Apolipoprotein D is a human lipocalin, a barrel-shaped protein that carries small hydrophobic molecules. The site considered here is a largely nonpolar surface of strands and loops, and the binder is a 119-residue nanobody. All structures and outcomes were computed rather than measured, with each substitution judged by how a predictive model rated the interface.

Target sequence: QAFHLGKCPNPPVQENFDVNKYLGRWYEIEKIPTTFENGRCIQANYSLMENGKIKVLNQELRADGTVNQIEGEATPVNLTEPAKLEVKFSWFMPSAPYWILATDYENYALVYSCTCIIQLFHVDFAWILARNPNLPPETVDSLKNILTSNNIDVKKMTVTDQVNCPKLS

Starting nanobody: EVQLVESGGGVVQPGGSLRLSCAASGFSLINFSMYWYRQAAGIERELIASIAPDGTTNYVDSVKGRFTISRDNSENTMYLQMNSLRAEDTGLYYCAAVGLYRIIVMDYWGQGTLVTVSS

Numbering runs sequentially along each chain, not by an antibody scheme. In the starting model, the nanobody's CDR3 loop made most of the contacts, reaching target residues such as Phe36, Phe89 and Trp127. Nearby, binder Tyr35, Tyr37, Asp107 and Trp109 gathered around target Ile118. Each variant was built on and compared with the best design so far, called the parent.

## Variant 1: Met106Ile

Met106Ile was predicted to be neutral and was not kept. Both side chains at this CDR3 position rested on target Pro94, so a branched hydrophobe seemed able to stand in for flexible methionine, despite some reshuffled contacts elsewhere.

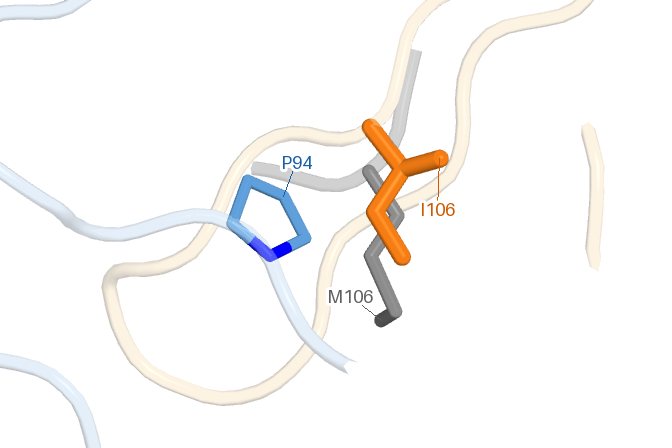
Met106Ile beside target Pro94, with the old side chain in gray, the new one in orange and the target in blue. These views use one predicted model apiece and draw its polar contacts as dashes; the text counts only contacts that most of the models share.

## Variant 2: Ala96Val

Ala96Val, at the base of the binder's CDR3, ranked about level with the parent, which stayed in place. Alanine only grazed target Ile118, and the larger valine did no more.

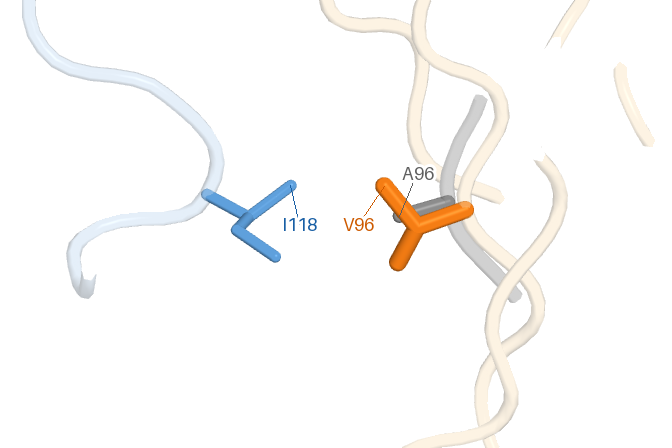
Binder Ala96Val near target Ile118.

## Variant 3: Ile104Val

Ile104Val ranked better and became the parent. In CDR3, isoleucine had touched target Phe89, Pro94, Ser95 and Ala96, whereas valine kept only Phe89 and Pro94. Lost contacts do not explain a gain, but a shorter side chain that is still nonpolar may have fitted more comfortably against this stretch.

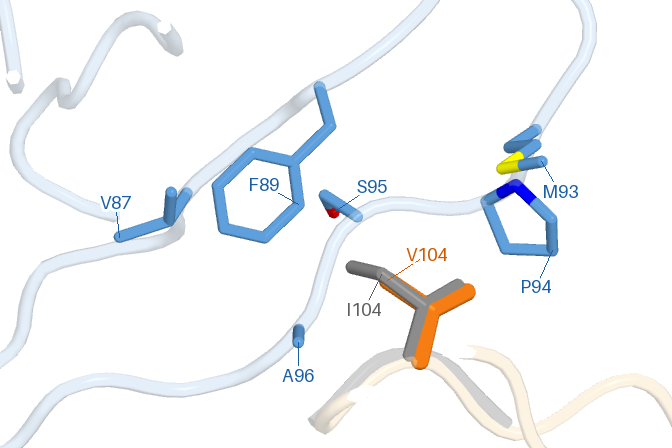
Ile104Val among target Phe89, Pro94, Ser95 and Ala96.

## Variant 4: Leu100His + Tyr101Ile + Arg102Tyr

Leu100His + Tyr101Ile + Arg102Tyr was predicted to be strongly deleterious. In the parent's CDR3, Leu100 met target Gln1 and Phe125, Tyr101 met target Ile70 and Met93, and Arg102 met target Phe36 and Ile70. The variant could not be placed reliably, and the loss cannot be assigned to any one substitution.

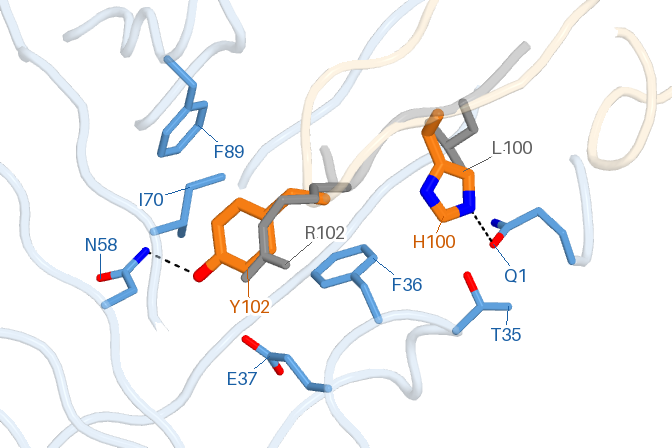
Arg102Tyr and Leu100His with target Gln1, Phe36, Ile70 and Phe89.

## Variant 5: Arg102Phe

Arg102Phe ranked worse. An aromatic ring might seem a natural partner for target Phe36 and Ile70, but arginine also offers a nonpolar stem, along with flexibility and a charged tip. The rigid ring may have been a poor substitute, though its position was too uncertain to tell.

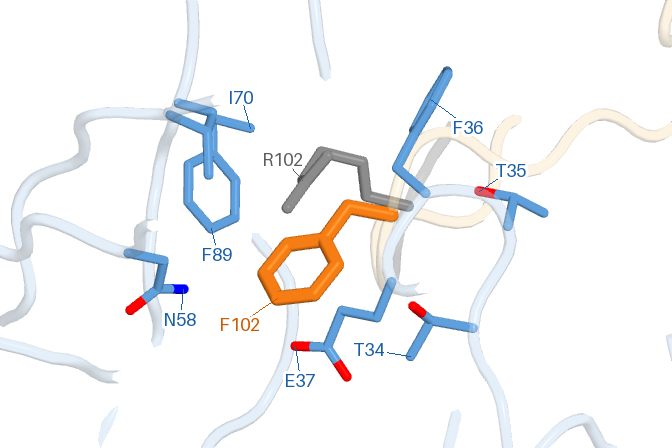
Arg102Phe near target Phe36, Glu37, Ile70 and Phe89.

## Variant 6: Arg102Val

Arg102Val was expected to reduce affinity sharply. No dependable binding geometry emerged. Valine is short and branches next to the backbone, which may suit the space by target Phe36 and Ile70 much less than arginine's slender stem.

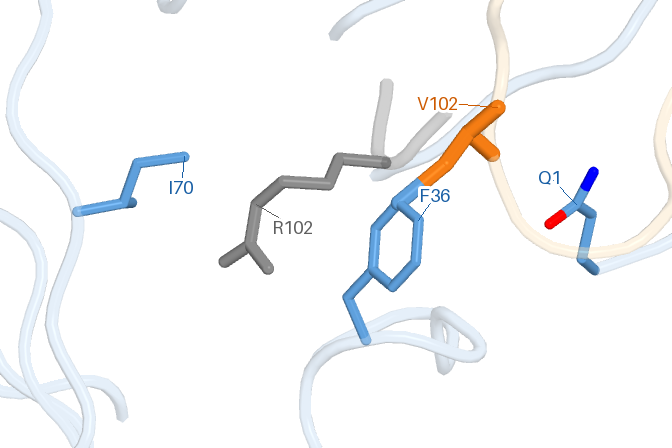
Arg102Val with target Gln1, Phe36 and Ile70.

## Variant 7: Tyr35Trp + Arg102Trp + Val105Tyr

Tyr35Trp + Arg102Trp + Val105Tyr ranked far worse. The parent's CDR1 residue Tyr35 lay against target Ile118, its Arg102 against target Phe36 and Ile70, and its Val105 against target Thr115 and Ile117. Bulkier rings at all three positions could have crowded the interface, but the modelled complex was too uncertain to confirm that.

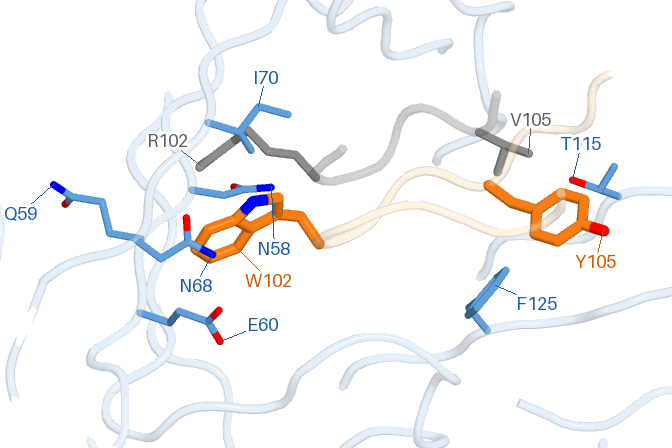
Arg102Trp and Val105Tyr near target Ile70, Thr115 and Phe125, with the old binder overlaid on the new pose.

## Variant 8: Ala52Gly + Leu100Phe + Met106Leu

Together, Ala52Gly + Leu100Phe + Met106Leu were predicted to be neutral and were not carried forward. Position 52, in CDR2, had no consistent target contact before or after. Phe100 traded leucine's target partners, Gln1 and Phe125, for Phe3 and Ile117, while Leu106 stayed on target Pro94. One set of mostly nonpolar contacts may simply have replaced another.

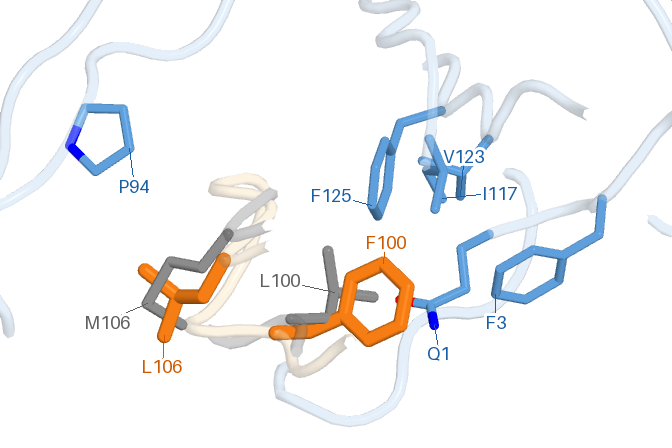
Leu100Phe and Met106Leu with target Gln1, Phe3, Pro94, Ile117 and Phe125.

## Variant 9: Met106Leu

Met106Leu alone left the ranking about the same and the parent unchanged. Leucine preserved the contact with target Pro94, as isoleucine had. Elsewhere, binder Asp107 lost its hydrogen bond to target Ile118, perhaps offset by new packing against target Phe121 and Val123.

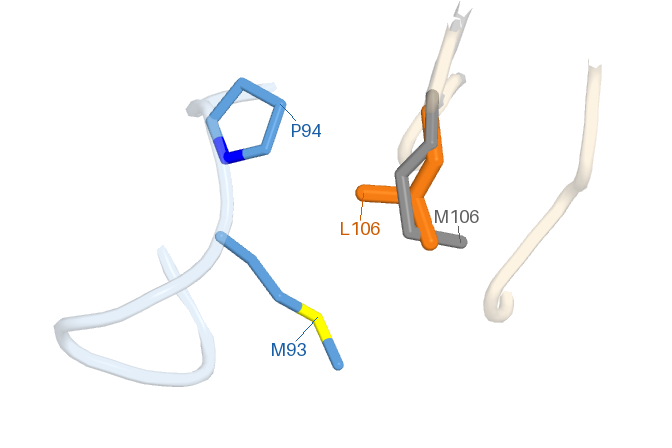
Met106Leu beside target Met93 and Pro94.

## Variant 10: Arg102Ile

Arg102Ile was predicted to be highly deleterious. The model gave no trustworthy picture of what replaced arginine's contacts with target Phe36 and Ile70. Isoleucine shares valine's branch at the beta carbon, hinting that shape mattered more here than hydrophobicity.

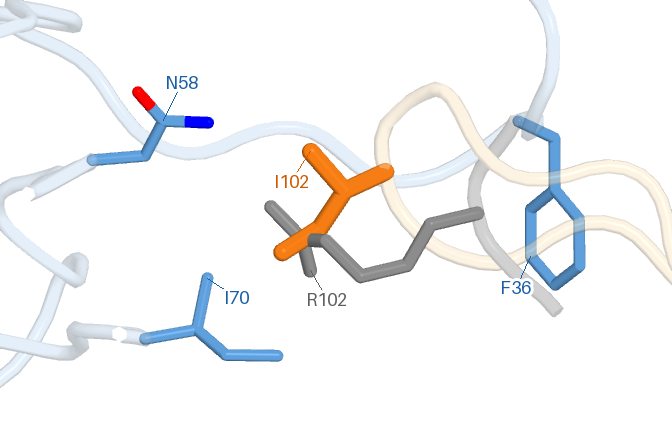
Arg102Ile with target Phe36, Asn58 and Ile70.

## Variant 11: Val104Thr

Val104Thr ranked worse. Threonine kept target Pro94 but exchanged target Phe89 for Met93, and binder Tyr101 lost target Ile70. Threonine is close to valine in shape, with a hydroxyl in place of a methyl, so the likely cost was a polar group in nonpolar surroundings. Added contacts with target Leu120 and Phe121 elsewhere did not make up for it.

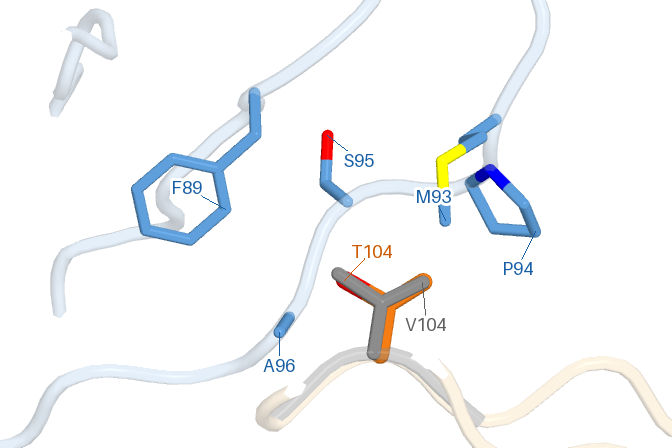
Val104Thr among target Phe89, Met93 and Pro94.

## Variant 12: Val98Thr

Val98Thr was expected to enhance affinity and joined Ile104Val in the parent. Early in CDR3, valine had touched target Phe3, Ile117 and Ile118, and threonine retained the first two. No new hydrogen bond appeared, so the contacts leave the gain unexplained. The same chemical swap had opposite outcomes at positions 98 and 104.

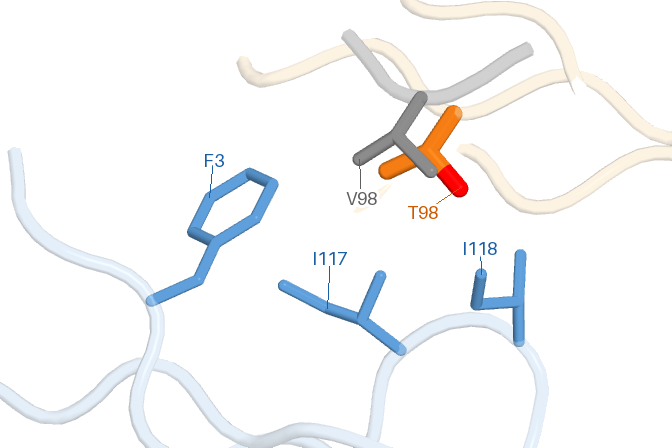
Val98Thr beside target Phe3, Ile117 and Ile118.

## Variant 13: Val105Ile

Val105Ile ranked far worse. This CDR3 valine had sat against Thr115 and Ile117 on a target strand, and the isoleucine variant could not be positioned with confidence. Such a large penalty for one extra carbon suggests there was little room to spare.

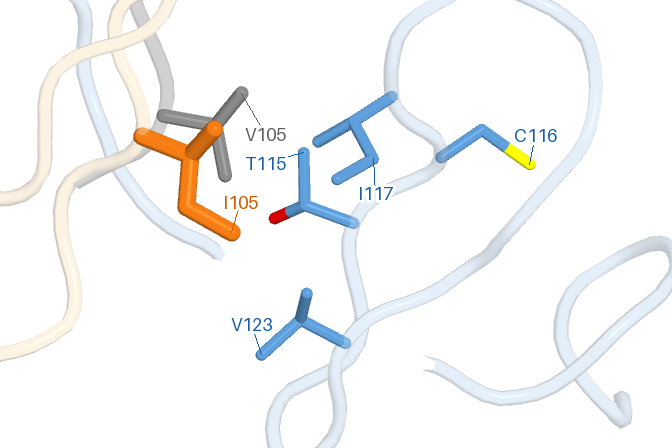
Val105Ile with target Thr115, Cys116, Ile117 and Val123.

## Variant 14: Tyr101Ser + Arg102Gly + Asp107Glu

A large drop in affinity was expected for Tyr101Ser + Arg102Gly + Asp107Glu. It removed two big side chains that had covered target Phe36, Ile70 and Met93, and lengthened the acid that hydrogen-bonded to the backbone of target Ile118. Lost packing is a plausible cause, but the new arrangement was uncertain and the three effects cannot be separated.

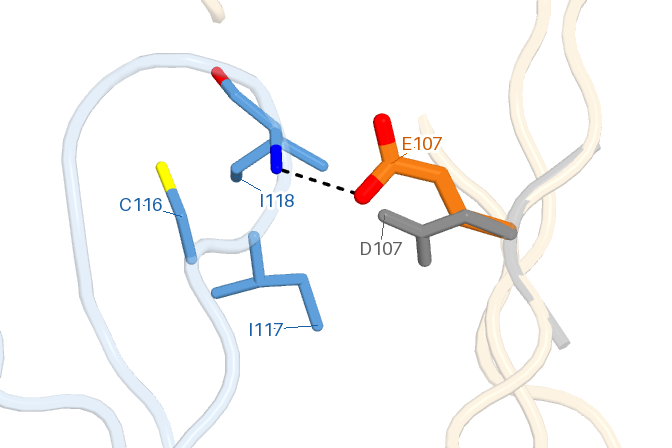
Asp107Glu near target Cys116, Ile117 and Ile118, with the old binder overlaid on the new pose.

## Variant 15: Thr98Val + Met106Phe + Asp107Glu

Thr98Val + Met106Phe + Asp107Glu was predicted to be beneficial, and all three passed into the parent. Position 98 returned to valine and still touched target Phe3 and Ile117. Phe106 reached target Met93 as well as Pro94, while Glu107 kept the hydrogen bond to the backbone of target Ile118. Both binder residues 105 and 107 lost contact with target Ile117. The ring's broader nonpolar face may have helped, but no variant tested it alone.

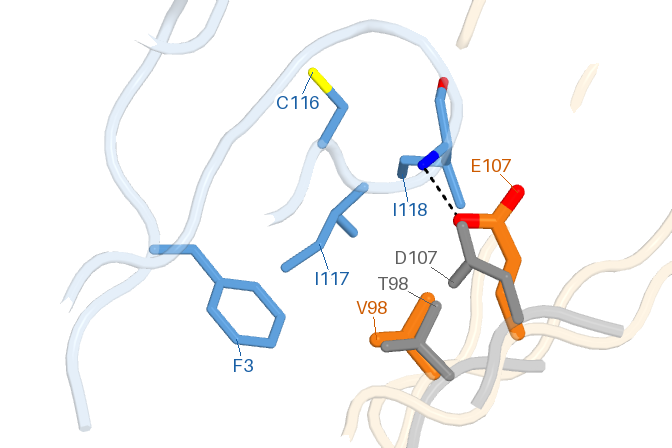
Asp107Glu and Thr98Val with target Phe3, Cys116, Ile117 and Ile118.

## Variant 16: Ile103Phe

Ile103Phe ranked about the same and was not adopted. In the middle of CDR3, phenylalanine kept target Ala96, Phe125 and Trp127, gave up Phe36, and added Val87 and Phe89. The binder's backbone at 100 and 102 gained hydrogen bonds to target Thr35, while Arg102 lost target Phe36. This hydrophobic pocket apparently accepted a ring without rewarding it.

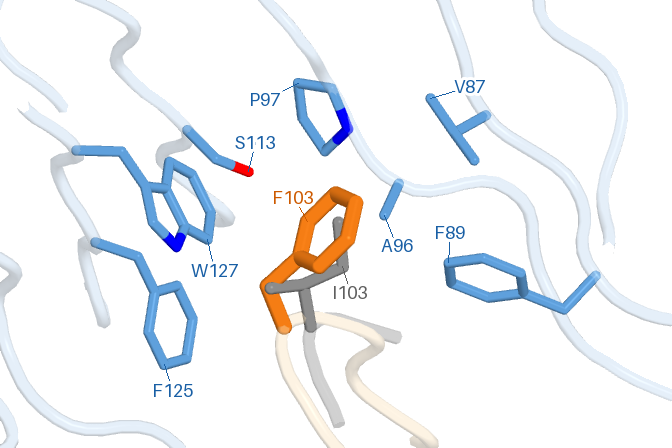
Ile103Phe among target Val87, Phe89, Ala96, Phe125 and Trp127.

## Variant 17: Arg102Ile

On the updated parent, Arg102Ile again ranked far worse. This time its contacts could be read: isoleucine touched target Phe36 and Ile70, as arginine had, plus Phe89. However, binder Tyr101 lost target Ile70, Ile103 lost target Phe36, and Val98 lost target Phe3. The branched residue may have packed at its neighbours' expense.

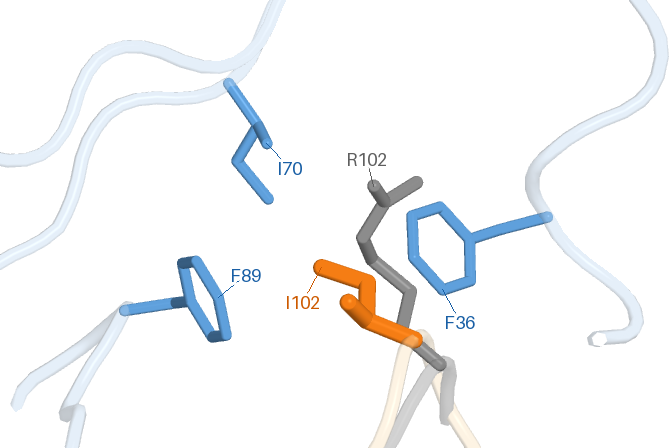
Arg102Ile beside target Phe36, Ile70 and Phe89.

## Variant 18: Arg102Gly

Arg102Gly was predicted to be deleterious. Glycine only brushed target Thr34, Thr35, Phe36 and Phe125, and the binder lost the same contacts elsewhere as with isoleucine. The penalty was smaller, though, suggesting that an absent side chain cost less than a poorly shaped one.

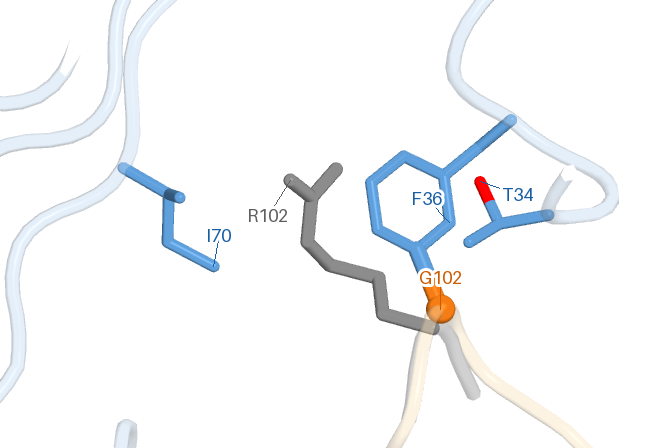
Arg102Gly with target Thr34, Phe36 and Ile70.

## The final design

The best design was variant 15, which differed from the start by Ile104Val + Met106Phe + Asp107Glu. It ranked far better than the starting nanobody, and its interface was predicted with moderate confidence.

Final nanobody: EVQLVESGGGVVQPGGSLRLSCAASGFSLINFSMYWYRQAAGIERELIASIAPDGTTNYVDSVKGRFTISRDNSENTMYLQMNSLRAEDTGLYYCAAVGLYRIVVFEYWGQGTLVTVSS

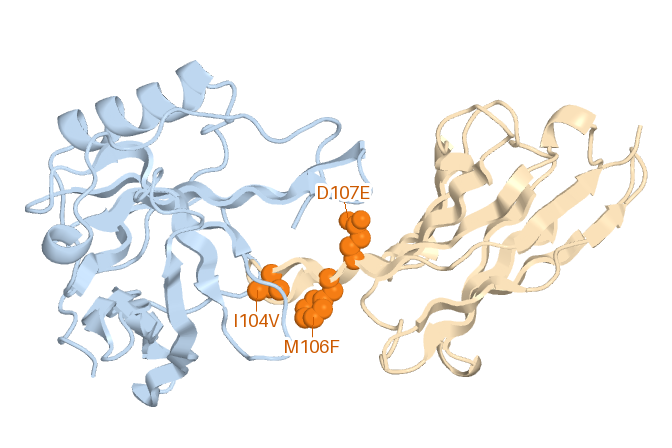
The final complex, with the target in pale blue, the binder in pale orange and side chains that differ from the start as orange spheres.

## What the target wants

The predictions favor a mostly hydrophobic CDR3 spread over the target's nonpolar surface, supported by a cluster around target Ile118. There, binder Tyr35 and Trp109 supplied packing, while Tyr37 and an acidic residue at 107 hydrogen-bonded to the target's backbone.

Within CDR3, they favor arginine at 102, against target Phe36 and Ile70, and a large hydrophobe at 103, against target Phe125 and Trp127. Compact valines suited 104, beside target Phe89 and Pro94, and 105, beside target Thr115. Position 106 tolerated several hydrophobes, with phenylalanine present in the best combination. At 98, threonine beat valine in the only direct comparison, but was never tried alongside Phe106 and Glu107.

The predictions argue against replacing Arg102, especially with beta-branched valine or isoleucine, against extra bulk or a hydroxyl at 104, and against even a small enlargement at 105.